Interviewer: The target is a response regulatory domain-containing protein from a Candidatus Rokubacteria bacterium: MAAAAETLPNLRGISTLLIEDNVDFRDAMETILQLCGARTIPVSSISEARASLETGPPDIIVSDLVLPDGTGADFMDWLRDLPSQKGGAVAVVAVTAFPHYFPAVKTRGFAAYLVKPVDLSDLCWTVASILGRGSRATSAPAP

The starting binder is a nanobody, numbered sequentially rather than by an antibody scheme: DVQLQASGGGSVQAGGSLRLSCVASQNLSSKSIWGWYRQVPGSQRERVALIYGGRRKIAGSVEGRFTISRDNAKNSIYLQMNNLKPEDSAVYYCRAFSNGVYWGQGTQVTVSS

In silico complex, binder last:
Amino acid sequence: MAAAAETLPNLRGISTLLIEDNVDFRDAMETILQLCGARTIPVSSISEARASLETGPPDIIVSDLVLPDGTGADFMDWLRDLPSQKGGAVAVVAVTAFPHYFPAVKTRGFAAYLVKPVDLSDLCWTVASILGRGSRATSAPAP
Amino acid sequence: DVQLQASGGGSVQAGGSLRLSCVASQNLSSKSIWGWYRQVPGSQRERVALIYGGRRKIAGSVEGRFTISRDNAKNSIYLQMNNLKPEDSAVYYCRAFSNGVYWGQGTQVTVSS
């Protein structure tokens, strides 16, 4: 067999707001989400994310914890003050270069955490798991 | 460091074919996403084709005319471009997403009517 191919979940019909200020990582994460079939709205700041939410809430948000105009935690606090129909209950996946902050960030109600550099297939499966779109199948053990 | 080298560009008349190649300086993981992008001067770079494992995505403007493929043994991807049109003229770049993001330098494609 070819090396175990990276399977990807089916995220068709899912909208994702992606908050990441680094151009290359934003494009990479947007690309993998689009390969899974998700409609992805890439933004580079908290202010852009807030503006995007005014046009309608996404199904899920993927956000860096460190952004040019604040933190992902500041964004989370703002988001959770919104009514549910405006996105106040939308699940948020945190992306971080600083995994030692996980306990403090976990208390802010993030649905999951991913450590940079992100395994891009892990991003898609994390989104799928949170939205009830499947789980990654386990590989057969190597002999 | 991974480096990508794109080649195979050239001049061709409308209706012709070209095959672009992109080779990586090291083996990239099966978890890598490869892609072809193109850019006309003064415009933003546009995604043309992606390949990840057995999944492919082709831009609507070239669907049915372009095919992306991967040869793991040669650390390469290819873009087969058939029935070329003048609007396909651009610099074509390959890109790989692996444990980092890597770009090729680009190869010029020119399609004359």
């Amino acid at each position: 067999m070819a090396a175990a191919a990276e399977t990807l979940p089916n995220l068709r019909g899912i909208s994702t707001l992606l908050i990441e200020d680094n151009v290359d990582f934003r494009d990479a994460m947007e690309t993998i989400l689009q390969l899974c079939g998700a409609r992805t709205i890439p933004v580079s700041s908290i202010s852009e994310a807030r503006a995007s939410l005014e046009t309608g809430p996404p199904d899920i948000i993927v956000s860096d914890l460190v952004l040019p105009d604040g933190t992902g935690a500041d964004f989370m606090d703002w988001l959770r003050d919104l009514p549910s129909q405006k996105g106040g209950a939308v699940a948020v996946v945190a992306v971080t270069a600083f995994p030692h902050y996980f306990p403090a960030v976990k208390t802010r109600g993030f649905a999951a955490y991913l450590v940079k550099p992100v395994d891009l297939s892990d991003l898609c499966w994390t989104v799928a798991s949170i939205l009830g779109r499947g789980s990654r199948a386990t590989s057969a053990p190597a002999p | 460091d991974v480096q990508l080298q794109a080649s195979g560009g050239g001049s061709v008349q409308a209706g012709g074919s070209l095959r672009l190649s992109c080779v990586a300086s090291q083996n990239l993981s099966s978890k890598s996403i490869w892609g072809w992008y193109r850019q006309v001067p003064g415009s933003q770079r546009e995604r043309v084709a992606l390949i990840y494992g057995g999944r492919r995505k082709i831009a609507g403007s070239v669907e049915g005319r372009f095919t992306i493929s991967r040869d793991n043994a040669k650390n390469s991807i290819y873009l087969q471009m058939n029935n070329l049109k003048p609007e396909d003229s651009a610099v074509y770049y390959c890109r790989a997403f692996s444990n980092g993001v890597y770009w090729g330098q680009g190869t010029q494609v020119t399609v004359s009517s």

Where do they meet?

Designer: Mainly along a target helix carrying acidic Asp24 and Asp27, then Ala28, Thr31, Ile32 and Leu35. The target's Glu6, Leu8, Asp119 and Leu120 lie alongside. Every structure and binding effect here is computed, not measured. Each step is compared with the reference, the best design so far.

Interviewer: The first mutation is R95N. In CDR3, the binder's Arg95 forms salt bridges with the target's Asp24 and Asp27. Is the variant predicted to bind worse than the reference?

Designer: Yes, worse, and it has no reliable modelled pose. Short, neutral asparagine probably cannot replace the charge pairing. We keep arginine.

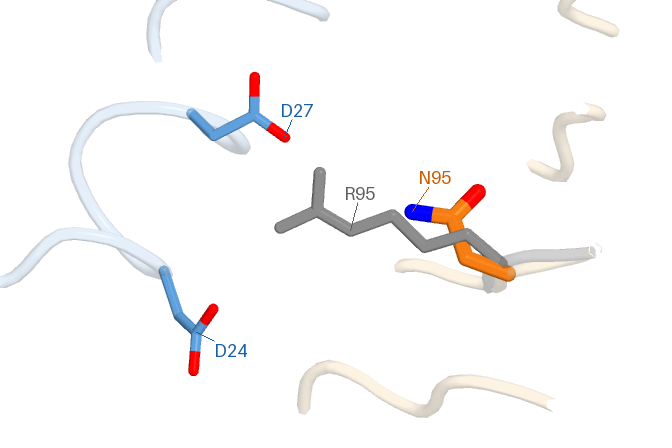
R95N overlaid on the earlier pose near Asp24 and Asp27, with the old side chain gray, the new one orange and target residues blue. Only one of the repeated predictions is pictured each time, with dashes for its possible hydrogen bonds; the discussion ignores those that don't recur across predictions.

Interviewer: The binder's Ile58, in CDR2, makes no lasting target contact. Hypothetically, would I58Y make predicted binding worse or better?

Designer: Neither. Tyrosine also stays off the target, which may explain it, although the binder's Trp103 gains a hydrogen bond to the target's Asp24. The reference stands.

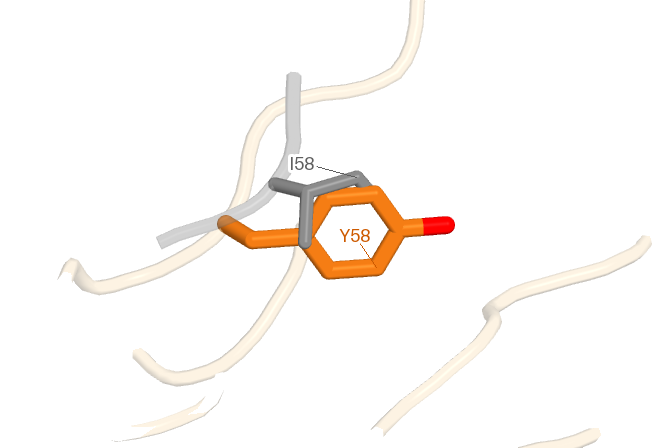
I58Y, with no target residue close enough to draw.

Interviewer: Arg55, in the binder's CDR2, lies against the target's Leu8 and hydrogen-bonds to the backbone of Leu8 and Pro9. Does predicted binding survive R55N intact?

Designer: Yes, intact, though without a gain, so arginine stays. Asparagine still touches Leu8 and bonds to the target's Glu6 backbone instead. Hydrogen bonding seems to matter more here than charge.

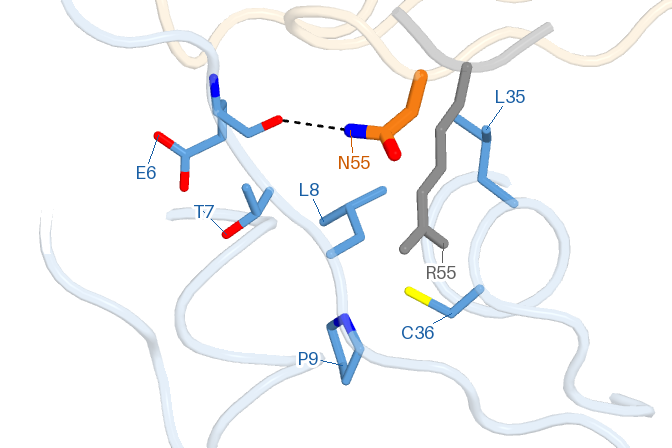
R55N beside the target's Glu6 to Pro9, Leu35 and Cys36.

Interviewer: Next come R56K and F97Y together. The binder's Arg56 has no stable contact, while its Phe97 rests on the target's Ala28, Thr31 and Leu120. True or false: the pair would boost predicted affinity.

Designer: True, and this becomes the reference. Lys56 stays free. Tyr97 packs against the target's Phe25, Ala28 and Leu120 and hydrogen-bonds to its Val118 backbone. The binder's Val101 and Trp103 also gain contacts. A ring with a polar tip plausibly helps, but neither mutation is isolated.

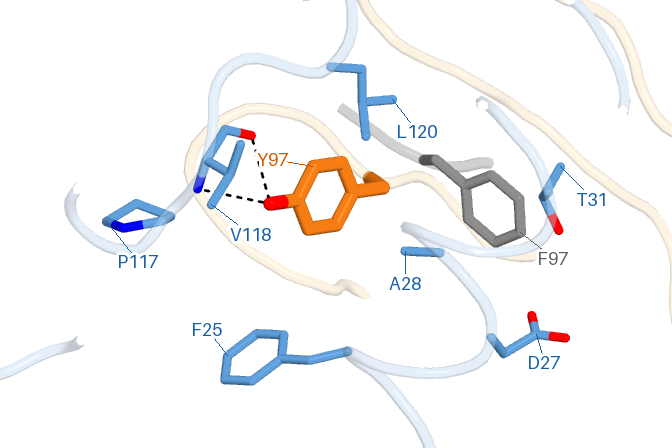
F97Y with target residues including Phe25, Ala28, Val118 and Leu120.

Interviewer: Then K56T replaces that free CDR2 lysine. Is the variant expected to bind worse?

Designer: No, it is equivalent, and we keep lysine. Threonine only grazes the target's Leu35, suggesting that this position contributes little.

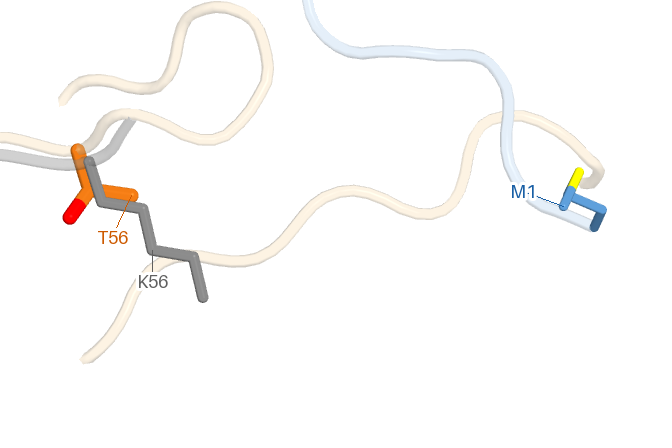
K56T near the target's Met1.

Interviewer: Y97L replaces the CDR3 tyrosine that touches the target's Phe25, Ala28, Val118 and Leu120. Would predicted binding be worse or better?

Designer: Far worse, with no dependable pose. Leucine is hydrophobic but lacks the broad, flat ring shared by phenylalanine and tyrosine, which this patch may need. Tyrosine stays.

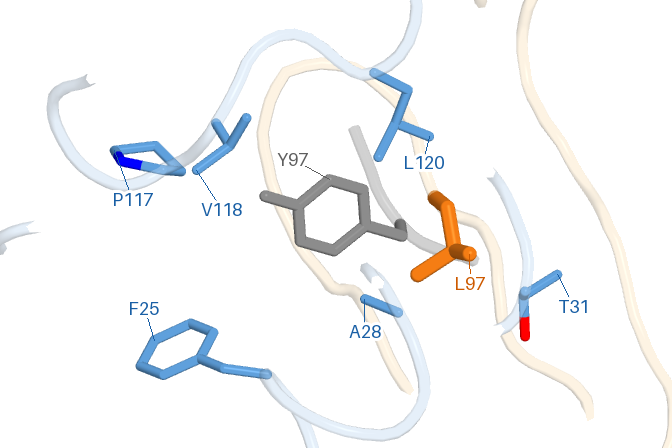
Y97L with target residues including Phe25, Ala28, Val118 and Leu120.

Interviewer: The binder's Arg55 now touches the target's Leu8 and bonds to the backbone of Leu8 and Leu35. Does modelled binding survive R55F?

Designer: No, it weakens, and the pose becomes uncertain. Unlike arginine or asparagine, phenylalanine has no side-chain hydrogen bonds to offer the target's backbone, a likely reason. We discard it.

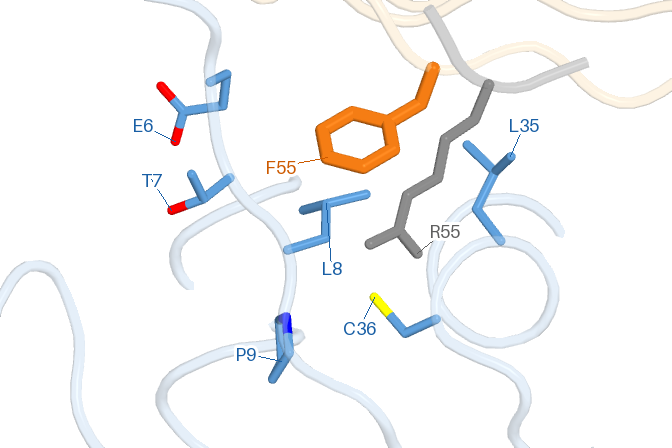
R55F beside the target's Glu6 to Pro9, Leu35 and Cys36.

Interviewer: In CDR1, the binder's Ile33 sits against the target's Thr31 and Leu120. True or false: I33L would raise predicted affinity.

Designer: True, by a large margin, making it the new reference. Leucine keeps both contacts and adds the target's Ala28. It branches farther from the backbone than isoleucine and may fit the helix better, though the contacts hardly explain so large a gain.

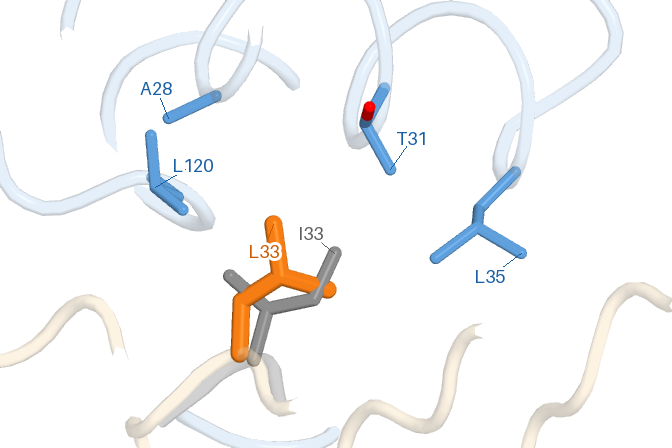
I33L among the target's Ala28, Thr31, Leu35 and Leu120.

Interviewer: Now Y52F with S98D. The binder's Tyr52, in CDR2, contacts the target's Glu6, Leu8 and Ile32, while its Ser98 has no regular partner. Is predicted binding worse?

Designer: No, it is equivalent, so neither is kept. Phe52 covers the same residues and Asp98 stays unengaged, with small contact shifts elsewhere. The ring seems to do the work at position 52 in this design.

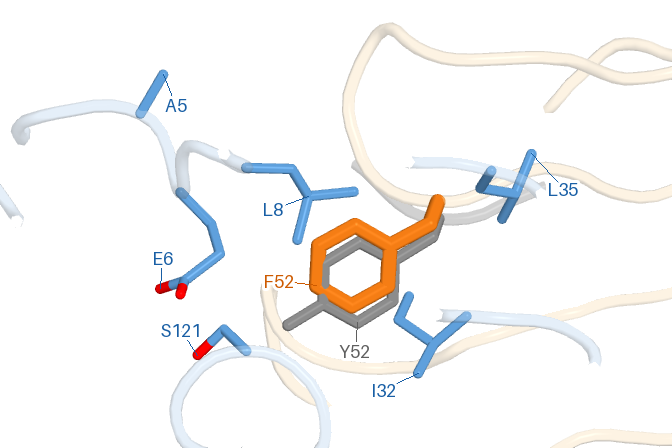
Y52F with target residues including Glu6, Leu8, Ile32 and Ser121.

Interviewer: The binder's Ser30, in CDR1, touches and hydrogen-bonds to the target's Glu6. Would S30I make predicted binding worse or better?

Designer: Neither, and serine stays. Isoleucine loses the contact, so that bond appears dispensable, perhaps because water competes for it.

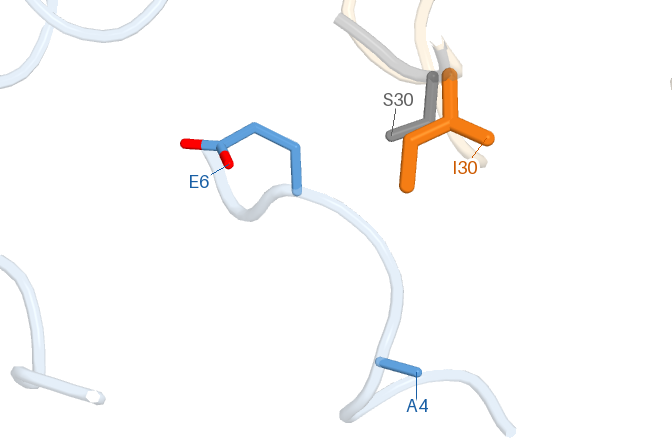
S30I near the target's Ala4 and Glu6.

Interviewer: R55N returns, paired with V101W. The binder's Arg55 still engages the target's Leu8 and Leu35, and its Val101, in CDR3, touches Asp24. Does predicted binding survive intact?

Designer: Yes, and it improves, so both enter the reference. Asn55 touches the target's Leu8 and bonds to the Glu6 backbone. Trp101 spreads over the target's Asp24, Asp27, Ala28 and Thr31 and bonds to the Asp24 backbone. Since R55N alone was neutral earlier, the large indole is the likelier contributor, but it is not isolated and neighboring contacts shift too.

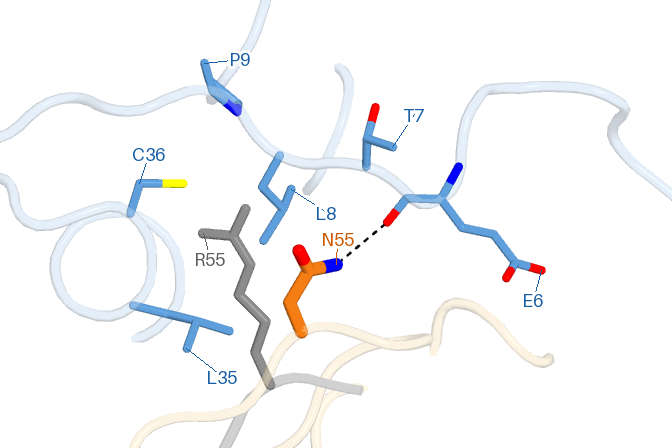
R55N beside the target's Glu6 to Pro9, Leu35 and Cys36.

Interviewer: Next are S30H and W101R. The binder's Ser30 is now unengaged, and its Trp101 covers the target helix from Asp24 to Thr31. True or false: predicted affinity would rise.

Designer: False; it falls sharply, and we drop both. His30 brushes the target's Ala4 and Glu6. Arg101 forms a salt bridge with Asp24 but loses the wider packing. Even new salt bridges from the binder's Arg47 do not compensate. The missing indole is the likely cause, though histidine may contribute.

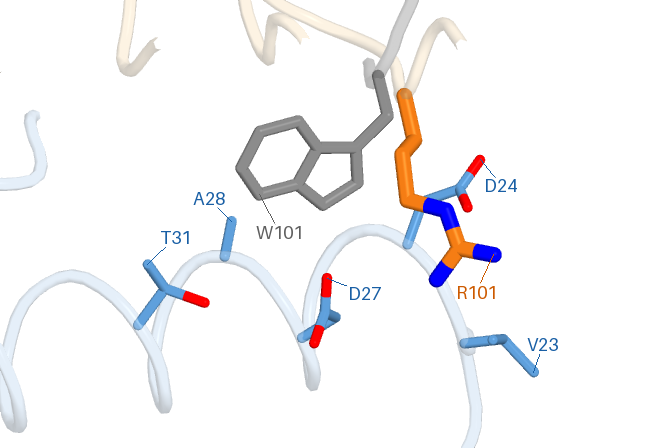
W101R against the target's Val23, Asp24, Asp27, Ala28 and Thr31.

Interviewer: Now L33I with R95L. The binder's Leu33 contacts the target's Thr31, Ile32 and Leu120, and its Arg95 pairs with Asp27. Is this variant predicted to bind worse?

Designer: Yes, far worse, so the reference stands. Ile33 keeps the same partners, while Leu95 loses touch with the target. Both may cost something, since one reverses an earlier gain and the other removes a salt bridge.

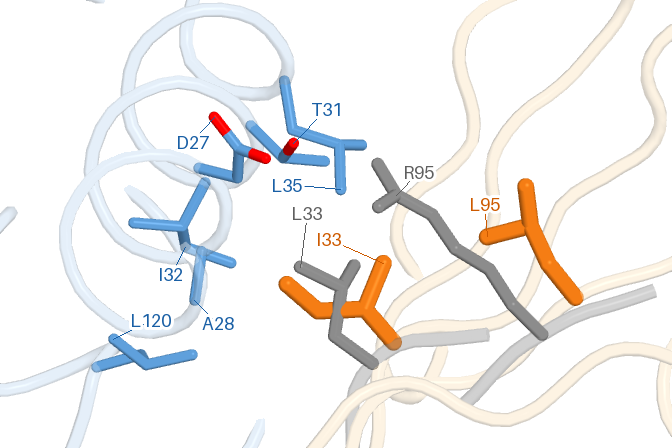
L33I and R95L with target residues including Asp27, Thr31, Ile32 and Leu120.

Interviewer: The binder's Gly53, in CDR2, has no persistent contact. Would G53Q make modelled binding worse or better?

Designer: Better, and it becomes the reference. Glutamine only skims the target's Ala4, Ala5, Glu6 and Ser121. However, the binder's Tyr52 trades packing on the target's Ser121 for a hydrogen bond, and its Asn55 gains a bond to the Leu8 backbone. Replacing flexible glycine may help settle the loop.

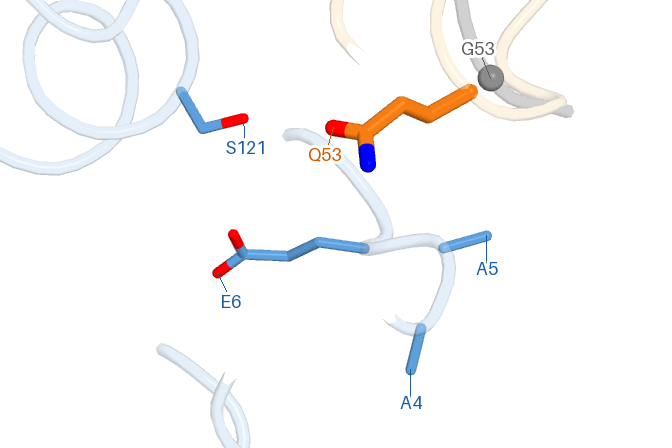
G53Q near the target's Ala4, Ala5, Glu6 and Ser121.

Interviewer: The binder's Arg95 now pairs with the target's Asp27 and hydrogen-bonds to Thr31. Does predicted binding survive R95E?

Designer: No, it weakens greatly, so arginine stays. Glutamate puts a negative charge beside the target's Asp27, and they probably repel. The binder's Arg47 picks up a salt bridge to Asp27, but its Trp101 loses some hold on the helix.

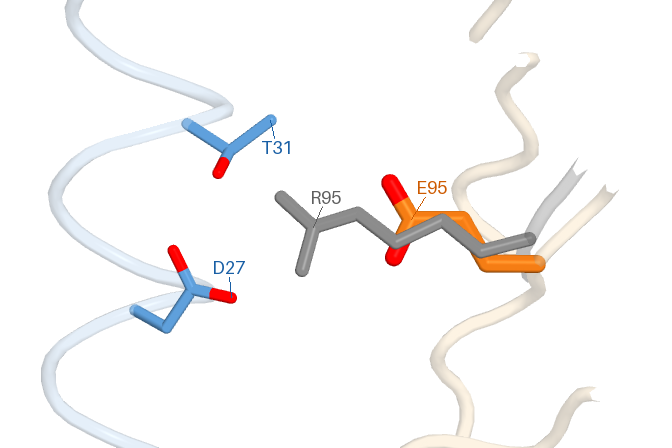
R95E beside the target's Asp27 and Thr31.

Interviewer: Then L33M with Y97N. The binder's Leu33 touches the target's Thr31, Ile32 and Leu120, and its Tyr97 touches Ala28 and Leu120. True or false: predicted affinity would increase.

Designer: False; it drops steeply, and neither is kept. Met33 retains its partners, but Asn97 scarcely reaches the target's Ala28, and the binder's Trp101 loses a backbone bond to Asp24. Losing the ring fits the Y97L result, although methionine could share the cost.

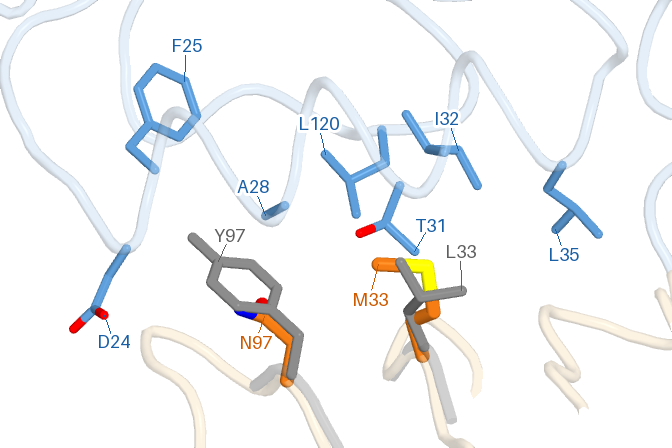
L33M and Y97N with target residues including Ala28, Thr31, Ile32 and Leu120.

Interviewer: K56T comes up again, with the binder's Lys56 now just brushing the target's Leu35. Is the variant expected to bind worse?

Designer: No, it is equivalent. Threonine makes the same faint contact, so there is apparently little to gain or lose. Lysine stays.

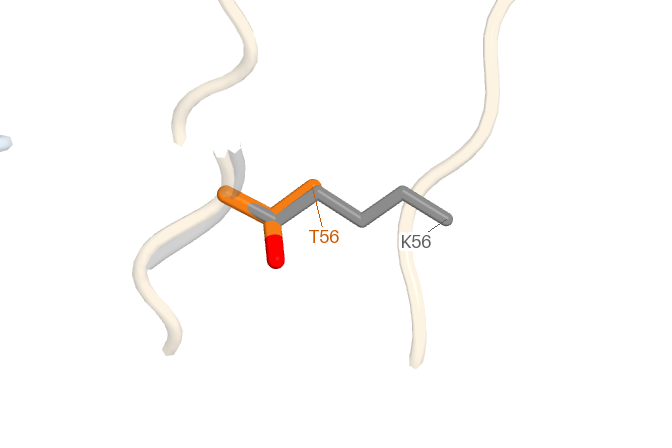
K56T, with no target residue near enough to show.

Interviewer: The binder's Leu50, in CDR2, nestles against the target's Thr31 and Leu35. Would L50G make predicted binding worse or better?

Designer: Far worse, so we keep leucine. Glycine hardly reaches either residue and probably leaves a gap. The binder's Tyr52 and Asn55 also lose contacts, which gains at its Leu33 and Tyr37 do not offset.

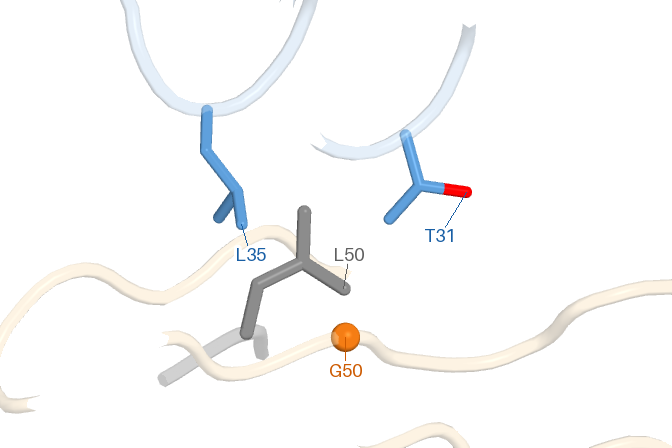
L50G facing the target's Thr31 and Leu35.

Interviewer: Which design is best overall?

Designer: The one carrying I33L, G53Q, R55N, R56K, F97Y and V101W. It is predicted to bind far better than the start, with a confidently modelled interface. Its sequence is: DVQLQASGGGSVQAGGSLRLSCVASQNLSSKSLWGWYRQVPGSQRERVALIYQGNKKIAGSVEGRFTISRDNAKNSIYLQMNNLKPEDSAVYYCRAYSNGWYWGQGTQVTVSS

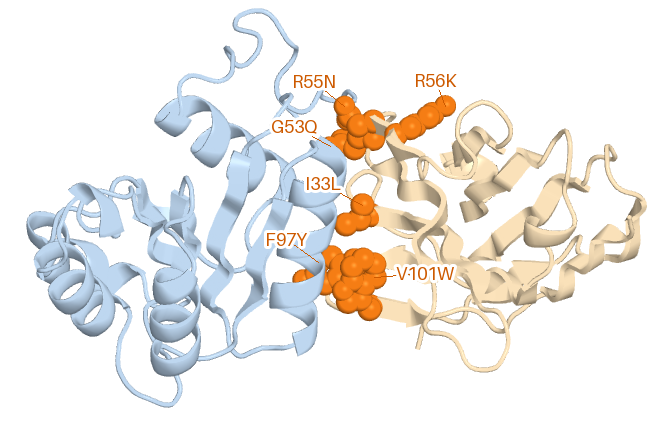
The final complex, with the target pale blue, the binder pale orange and side chains that differ from the start as orange spheres.

Interviewer: So what does this target want from a binder?

Designer: The predictions favor close hydrophobic packing with well-placed polar groups around it. Leucines at binder positions 33 and 50 cover the target's Thr31, Ile32, Leu35 and Leu120, beside a ring at 52. In CDR3, they favor arginine at 95 opposite the target's Asp27, an aromatic residue at 97 over Ala28 and Leu120, and probably tryptophan at 101 along the helix.

At the edge, binder position 55 suits a side chain that can hydrogen-bond to the target's backbone, and glutamine is preferred to glycine at 53. Positions 30, 56, 58 and 98 show some tolerance. The predictions argue against a neutral or acidic residue at 95, removing the ring at 97, phenylalanine at 55, glycine at 50 and, less certainly, trading the indole at 101 for a salt bridge.